Q: What is the target, and where is the site?

A: It is an immunity protein 35 domain-containing protein from Streptomyces. The site covers a short helical stretch, the loop after it, and nearby strands. All structures and binding effects here are inferred by computation, not observed.

Q: The target sequence is: MISQNDAFDAARTFLAGTEAGRTYTIVLQPELSTEHPIAWLVRFDSQEHLDTGDFTKAPFTRLVVVPKNGSAAHFPPSHLPVAEYLDRVARGEWPPNKA

The starting nanobody is: QVQLVESGGGVVQPGRSLRLSCAASGFTISDAPMGWYRQAPGKQRELVASIRPGTGKTNYADSVKGRFTISRDNSKNTMYLQMNSLKPEDTAVYYCATSLDTGYDYTRYWGQGTQVTVSS

A model of the two together, with the target as the first chain:
Amino acid sequence: MISQNDAFDAARTFLAGTEAGRTYTIVLQPELSTEHPIAWLVRFDSQEHLDTGDFTKAPFTRLVVVPKNGSAAHFPPSHLPVAEYLDRVARGEWPPNKA
Amino acid sequence: QVQLVESGGGVVQPGRSLRLSCAASGFTISDAPMGWYRQAPGKQRELVASIRPGTGKTNYADSVKGRFTISRDNSKNTMYLQMNSLKPEDTAVYYCATSLDTGYDYTRYWGQGTQVTVSS
């Protein structure tokens, strides 16, 4: 099970490989980050948005899911509340329509 | 329904002042980041001034610092831009805008804009 500090490191590494990380200076927001039983929920923004308040410089997606079991950090699906997504993963019910 | 309505634009001579208003409905402006943007013909839309939720911390583009002041009146759910010492370079359509949190993404809302023209 990874620690909260490990989760922040994993989120930063994941984001560096994304368009957001290539476009912006990523800032993790520990004070807005939360915990689910199976994952850390790491909030982030861009320094460019934080310094200016310019919404056009903010990433559209502002949350990284970091599974506590060490599985890969990822963006949550956009069509569900994150807690519901994680509850389904915890119950073995993700992805839907699995054969 | 989120709605932003700008007013107070007009035609003025250089050195004069204008005050823009942005009436907001569908959300509480003190809970959201608010900003004024402008777009001159043939140019990209640019941030003029912003004000943070809660604390009300402000930020300004370098080109307007010392001349423009952003503020809000929470009792009227209205944001303002006081524009002093206006220059021809300030001629633009001015938009108010917000970015509302949907949980992990933001939805951006823009007003329809108000024209400010500064000319002799």
């Amino acid at each position: 099970m990874i620690s909260q500090n490990d989760a922040f490191d994993a989120a930063r590494t994941f984001l560096a490989g994304t368009e957001a990380g290539r476009t912006y200076t990523i800032v993790l927001q520990p004070e807005l980050s939360t915990e689910h039983p199976i994952a850390w929920l790491v909030r982030f923004d861009s320094q460019e948005h934080l310094d200016t308040g310019d919404f056009t410089k903010a990433p559209f997606t502002r949350l990284v899911v970091v599974p506590k079991n060490g599985s890969a950090a990822h963006f949550p699906p956009s069509h569900l509340p994150v807690a519901e997504y994680l509850d389904r993963v915890a119950r073995g019910e993700w992805p839907p329509n699995k054969a | 329904q989120v709605q932003l309505v700008e007013s107070g634009g007009g035609v003025v001579q250089p050195g004069r002042s204008l005050r823009l208003s942005c009436a907001a409905s569908g959300f509480t402006i003190s809970d959201a980041p608010m900003g004024w943007y402008r777009q001159a013909p043939g140019k990209q839309r640019e941030l003029v001034a912003s004000i943070r939720p809660g604390t009300g911390k402000t930020n300004y583009a370098d080109s307007v610092k010392g001349r423009f002041t952003i503020s809000r009146d929470n009792s009227k759910n209205t944001m303002y831009l006081q524009m002093n010492s206006l220059k021809p370079e300030d001629t633009a359509v001015y938009y108010c805008a917000t970015s509302l949190d949907t949980g992990y993404d933001y939805t951006r809302y823009w007003g329809q804009g108000t024209q400010v023209t500064v000319s002799s």

Numbering runs sequentially along each chain, not by an antibody scheme, and each round edits the parent, the best design so far. What does T98F do in CDR3?

A: It is predicted to be deleterious. T98 only grazes target F55, and the variant cannot be placed reliably on the target, so contacts offer no explanation.

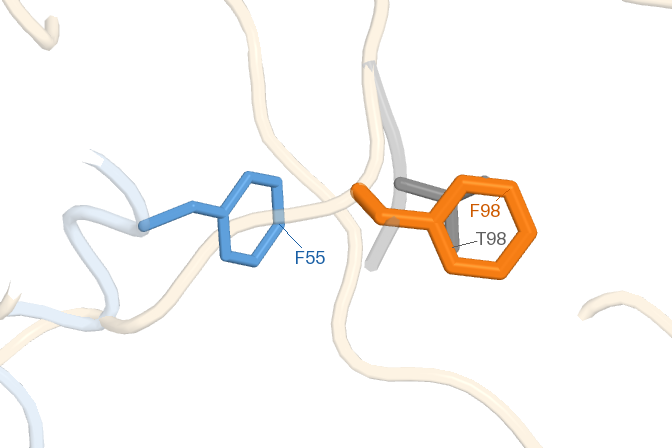
T98F overlaid on the parent's pose near target F55, with the old side chain gray, the new one orange and the target blue. Here and below, any dashes link polar atoms that lie close in one sampled model; only those that persist from model to model count as bonds in the text.

Q: And G35I, in CDR1?

A: It underperforms in silico. The glycine has no consistent target contact, and with isoleucine the binding pose is uncertain. There may be little room for a side chain.

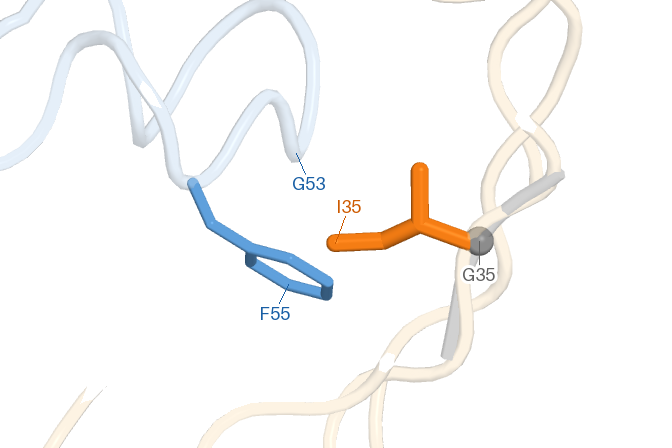
G35I overlaid on the parent's pose, near target G53 and F55.

Q: What about D105Y, in CDR3?

A: This edit is predicted to be beneficial and joins the parent. Aspartate only skims target F60, T61 and R62, whereas tyrosine packs against F60 and T61. The broad ring probably covers this loop better, although binder R108 loses its own contact with F60.

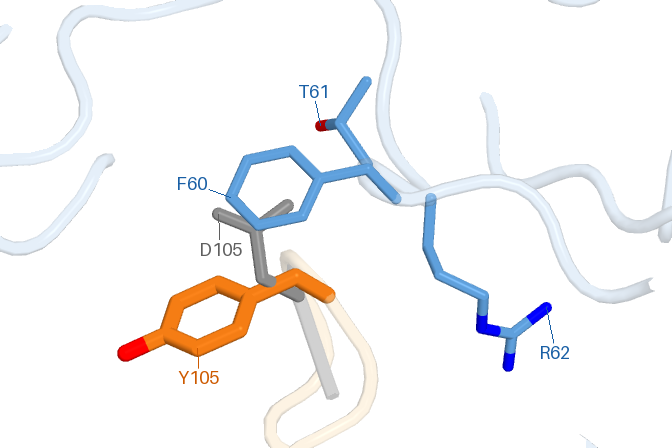
D105Y beside target F60, T61 and R62.

Q: How does S99A fare, also in CDR3?

A: It is predicted to be neutral, so serine stays. Both residues rest against target F55, suggesting that the hydroxyl adds little.

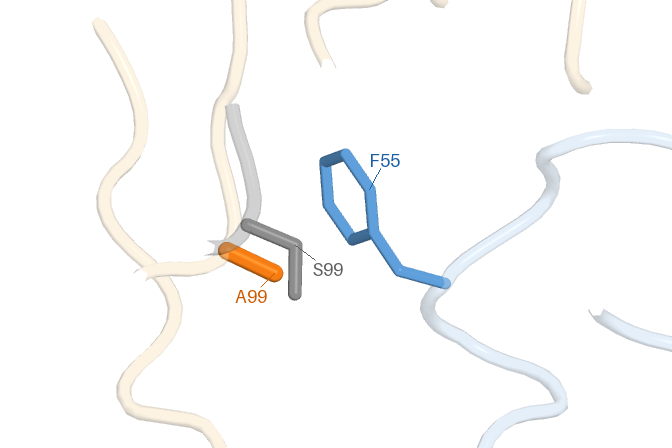
S99A beside target F55.

Q: And R108F, further along CDR3?

A: The prediction is neutral, and the parent is unchanged. Phenylalanine keeps the packing against target F55 but lacks arginine's hydrogen bonds to the F55 and A58 backbone. Meanwhile, binder Y37 shifts a hydrogen bond from target D54 to the G53 backbone. Packing may be what counts at position 108.

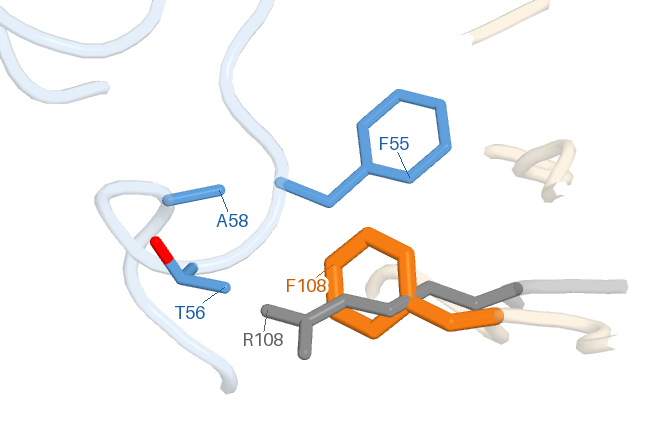
R108F near target F55, T56 and A58.

Q: What happens with N59L, in CDR2?

A: It underperforms the parent in silico. Leucine still touches target T52 but cannot replace asparagine's hydrogen bond to its backbone, and binder S50 loses its bond there too. That exposed backbone seems to need polar partners.

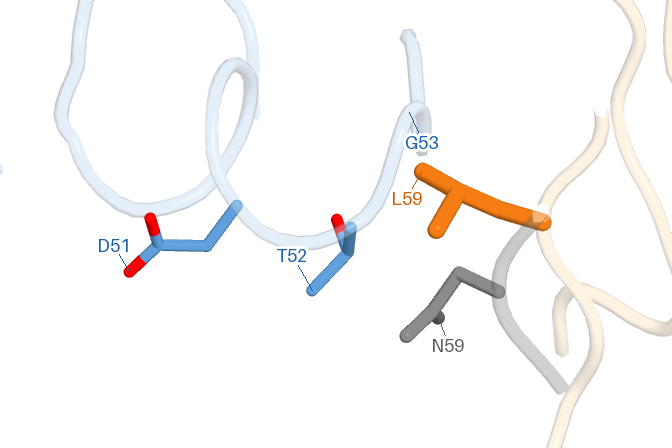
N59L near target D51, T52 and G53.

Q: What about A97I, at the base of CDR3?

A: A deleterious effect is predicted. Alanine sits against target F55, while the isoleucine variant has no dependable pose. The branched side chain may overfill a space that suits a methyl group.

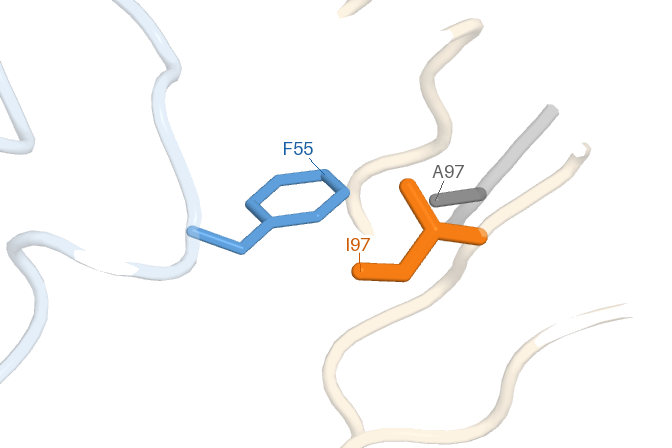
A97I beside target F55.

Q: And Y106H, in CDR3?

A: Histidine underperforms in silico. Tyrosine hydrogen-bonds to target D45 and R62 and packs against both, plus H49 and A58. Histidine keeps only the R62 contacts, alongside a backbone bond with target F60. Its smaller ring probably cannot span the patch.

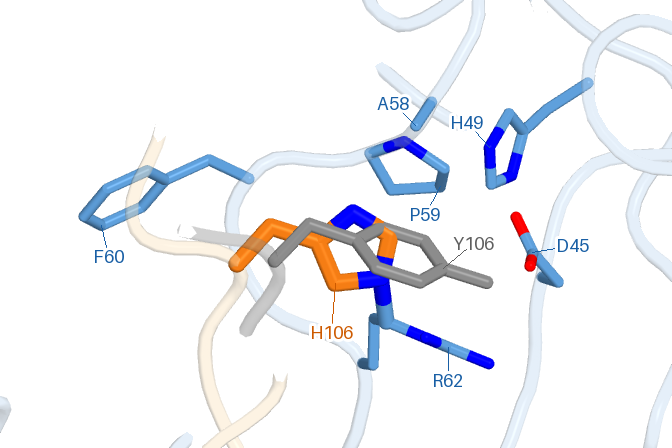
Y106H among target D45, H49, A58, F60 and R62.

Q: What does S99F do?

A: It is predicted to be deleterious. Serine touches only target F55; phenylalanine also reaches H49 and A58, and binder D101 gains contact with target R62. The added contacts do not explain the loss, though a rigid ring may fit awkwardly.

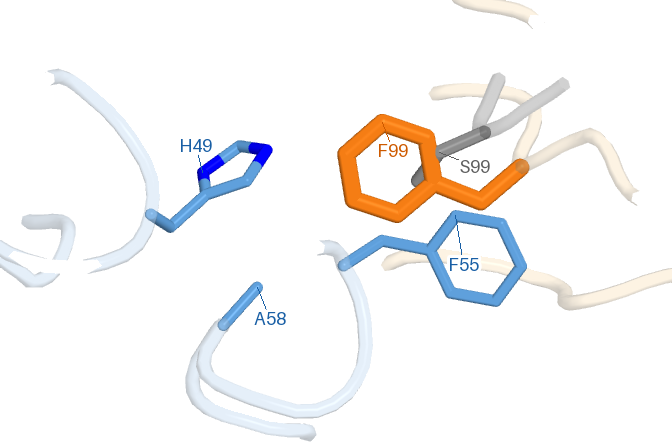
S99F near target H49, F55 and A58.

Q: How does R108T compare with the parent?

A: It comes out level in silico, so arginine stays. Threonine drops the hydrogen bonds to the target backbone yet still leans on F55, again suggesting that those bonds are dispensable.

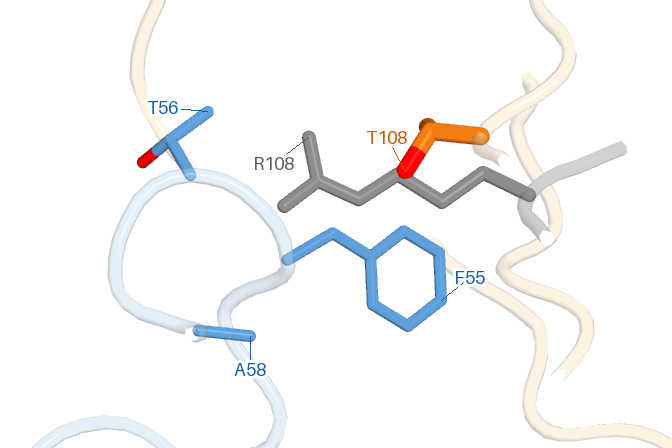
R108T near target F55, T56 and A58.

Q: And R108A?

A: That is predicted to be deleterious. Alanine loses both the hydrogen bonds and the packing against target F55. Since phenylalanine and threonine manage without the bonds, lost packing is the likelier cause.

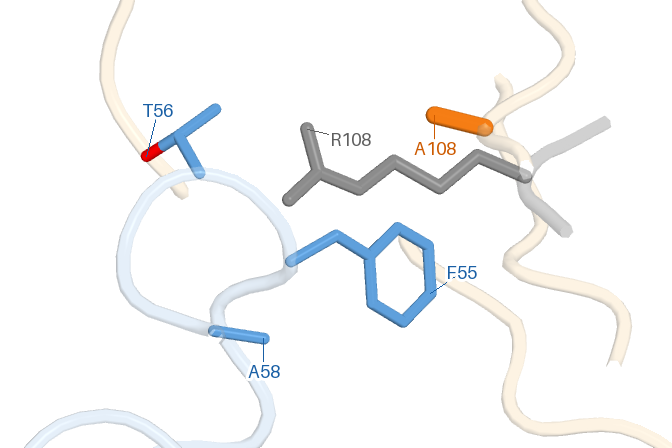
R108A near target F55, T56 and A58.

Q: What about Y106W?

A: It is predicted to be neutral and is not kept. Tryptophan gives up target D45, A58 and the hydrogen bond to R62, but lies against H49, F60 and R62, with a backbone bond to F60. Binder D101 also gains contact with target R62. The larger ring may make up for the missing hydroxyl.

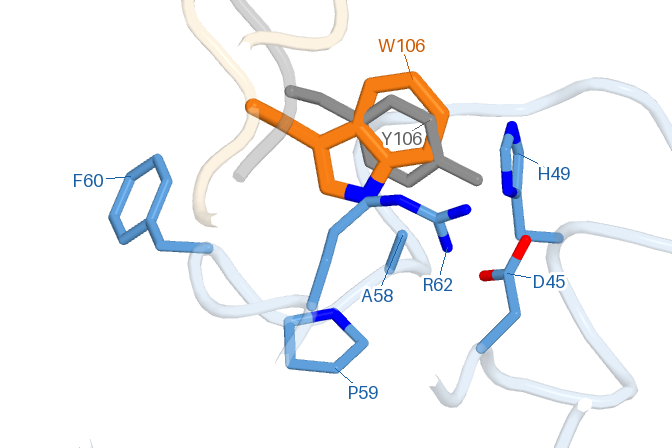
Y106W among target D45, H49, A58, F60 and R62.

Q: What happens with Y104T, in CDR3?

A: It outperforms the parent in silico and is carried forward with D105Y. Threonine keeps the backbone bond with target R62 and the packing against L63, but loses V82, while binder D101 gains contact with target R62. The contacts alone do not explain the gain; a beta-branched residue may favor the extended shape that backbone pairing needs.

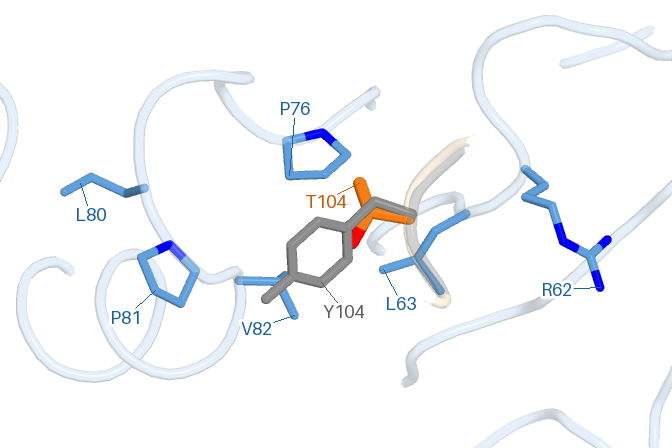
Y104T near target R62, L63 and V82.

Q: How does G35I fare on this parent?

A: It is predicted to be strongly deleterious. Glycine hardly touches target F55, whereas isoleucine presses against it and binder P33 loses its contact there. Binder Y37 gains packing with target D54 and T56, and binder W110 with F55. The added bulk plausibly pushes F55 out of its preferred seat.

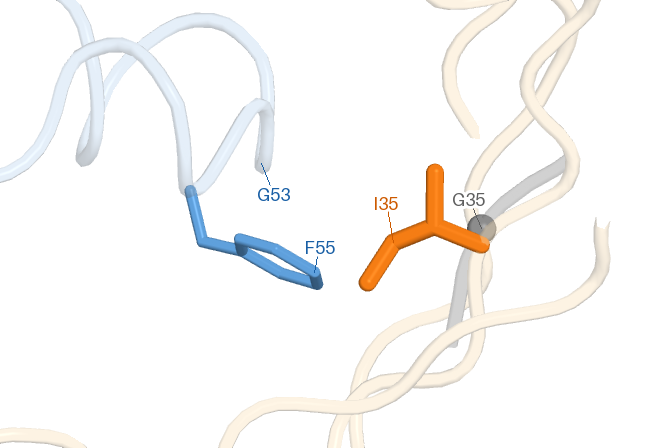
G35I beside target G53 and F55.

Q: And G35M?

A: It also underperforms in silico, though less severely. Methionine likewise meets target F55 at the expense of binder P33, while binder Y37 and W110 gain contact with target D54 and F55, respectively. Flexibility may soften the crowding, but the space seems best left open.

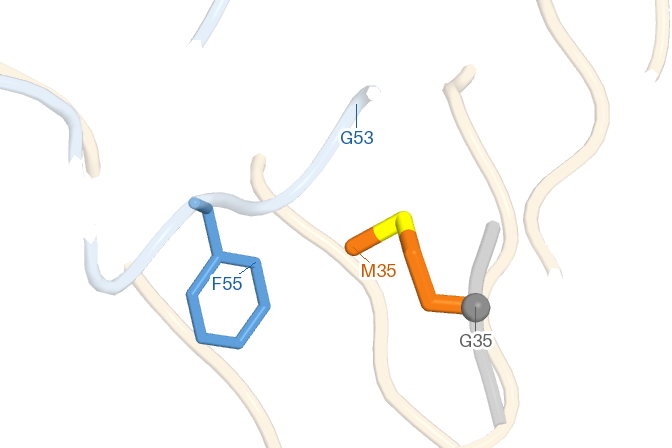
G35M beside target G53 and F55.

Q: What does S99L do?

A: Leucine is predicted to be beneficial and enters the parent. It keeps serine's contact with target F55 and adds H49, while binder Y106 picks up target P59. A medium-sized aliphatic chain seems to fill a gap that alanine leaves open and phenylalanine fits poorly, although those edits belong to an earlier parent.

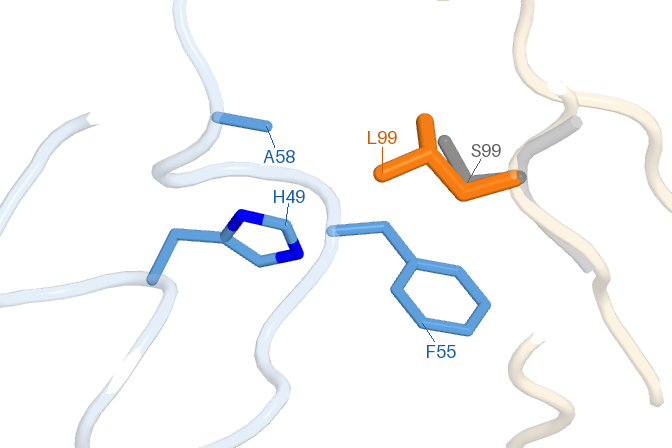
S99L near target H49, F55 and A58.

Q: What about R108S?

A: In silico, it underperforms. Arginine packs against target F55 and bonds to its backbone, while serine holds no lasting contact. Binder Y106 also loses target P59, and binder W110 loses target T56. Like alanine, serine is probably too small.

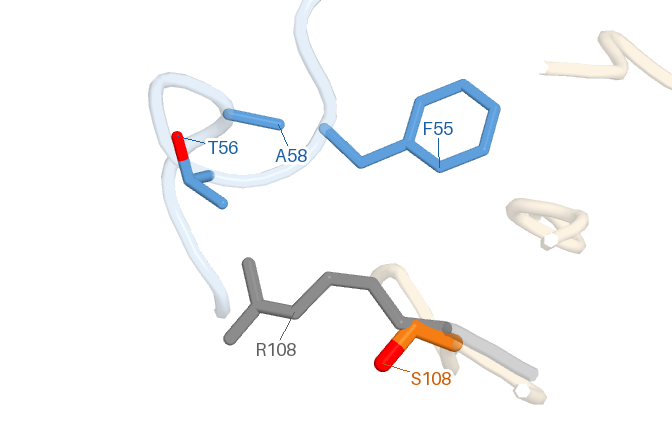
R108S near target F55, T56 and A58.

Q: And L99M?

A: The predicted effect is neutral, so leucine stays. Methionine keeps target H49 and F55 and adds A58, apparently filling the same gap about as well.

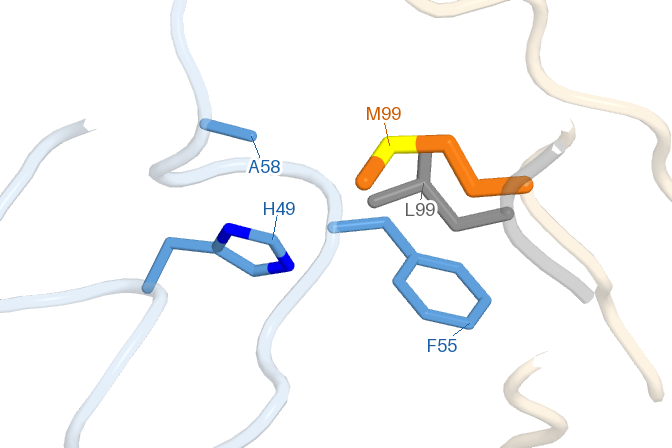
L99M near target H49, F55 and A58.

Q: Which design is best overall?

A: The Y104T/D105Y/S99L variant, which far outperforms the start in silico and has a confidently predicted interface.

Its sequence is: QVQLVESGGGVVQPGRSLRLSCAASGFTISDAPMGWYRQAPGKQRELVASIRPGTGKTNYADSVKGRFTISRDNSKNTMYLQMNSLKPEDTAVYYCATLLDTGTYYTRYWGQGTQVTVSS

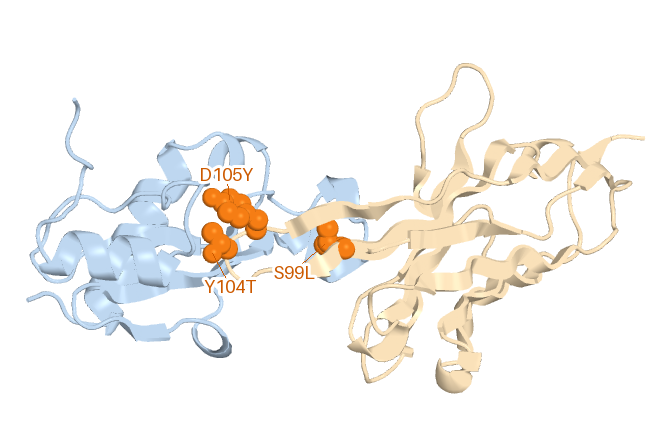
The final complex, with the target pale blue, the binder pale orange and the Y104T/D105Y/S99L side chains as orange spheres.

Q: What does this target want from a binder?

A: The predictions favor a snug, uncrowded seat for target F55, lined by binder P33, Y37, A97, L99 and R108. That means glycine at 35, alanine at 97, leucine or methionine at 99, and a side chain at 108 that reaches F55, as arginine, phenylalanine and threonine do.

Along target F60 to L63, they favor threonine at binder position 104, tyrosine at 105, and tyrosine or tryptophan at 106. Polar binder residues S50 and N59 hold the backbone of target T52.

On the binder, they argue against bulk at 35 or 97, phenylalanine at 98 or 99, leucine at 59, histidine at 106, and alanine or serine at 108. Extra contacts alone do not ensure better predicted binding.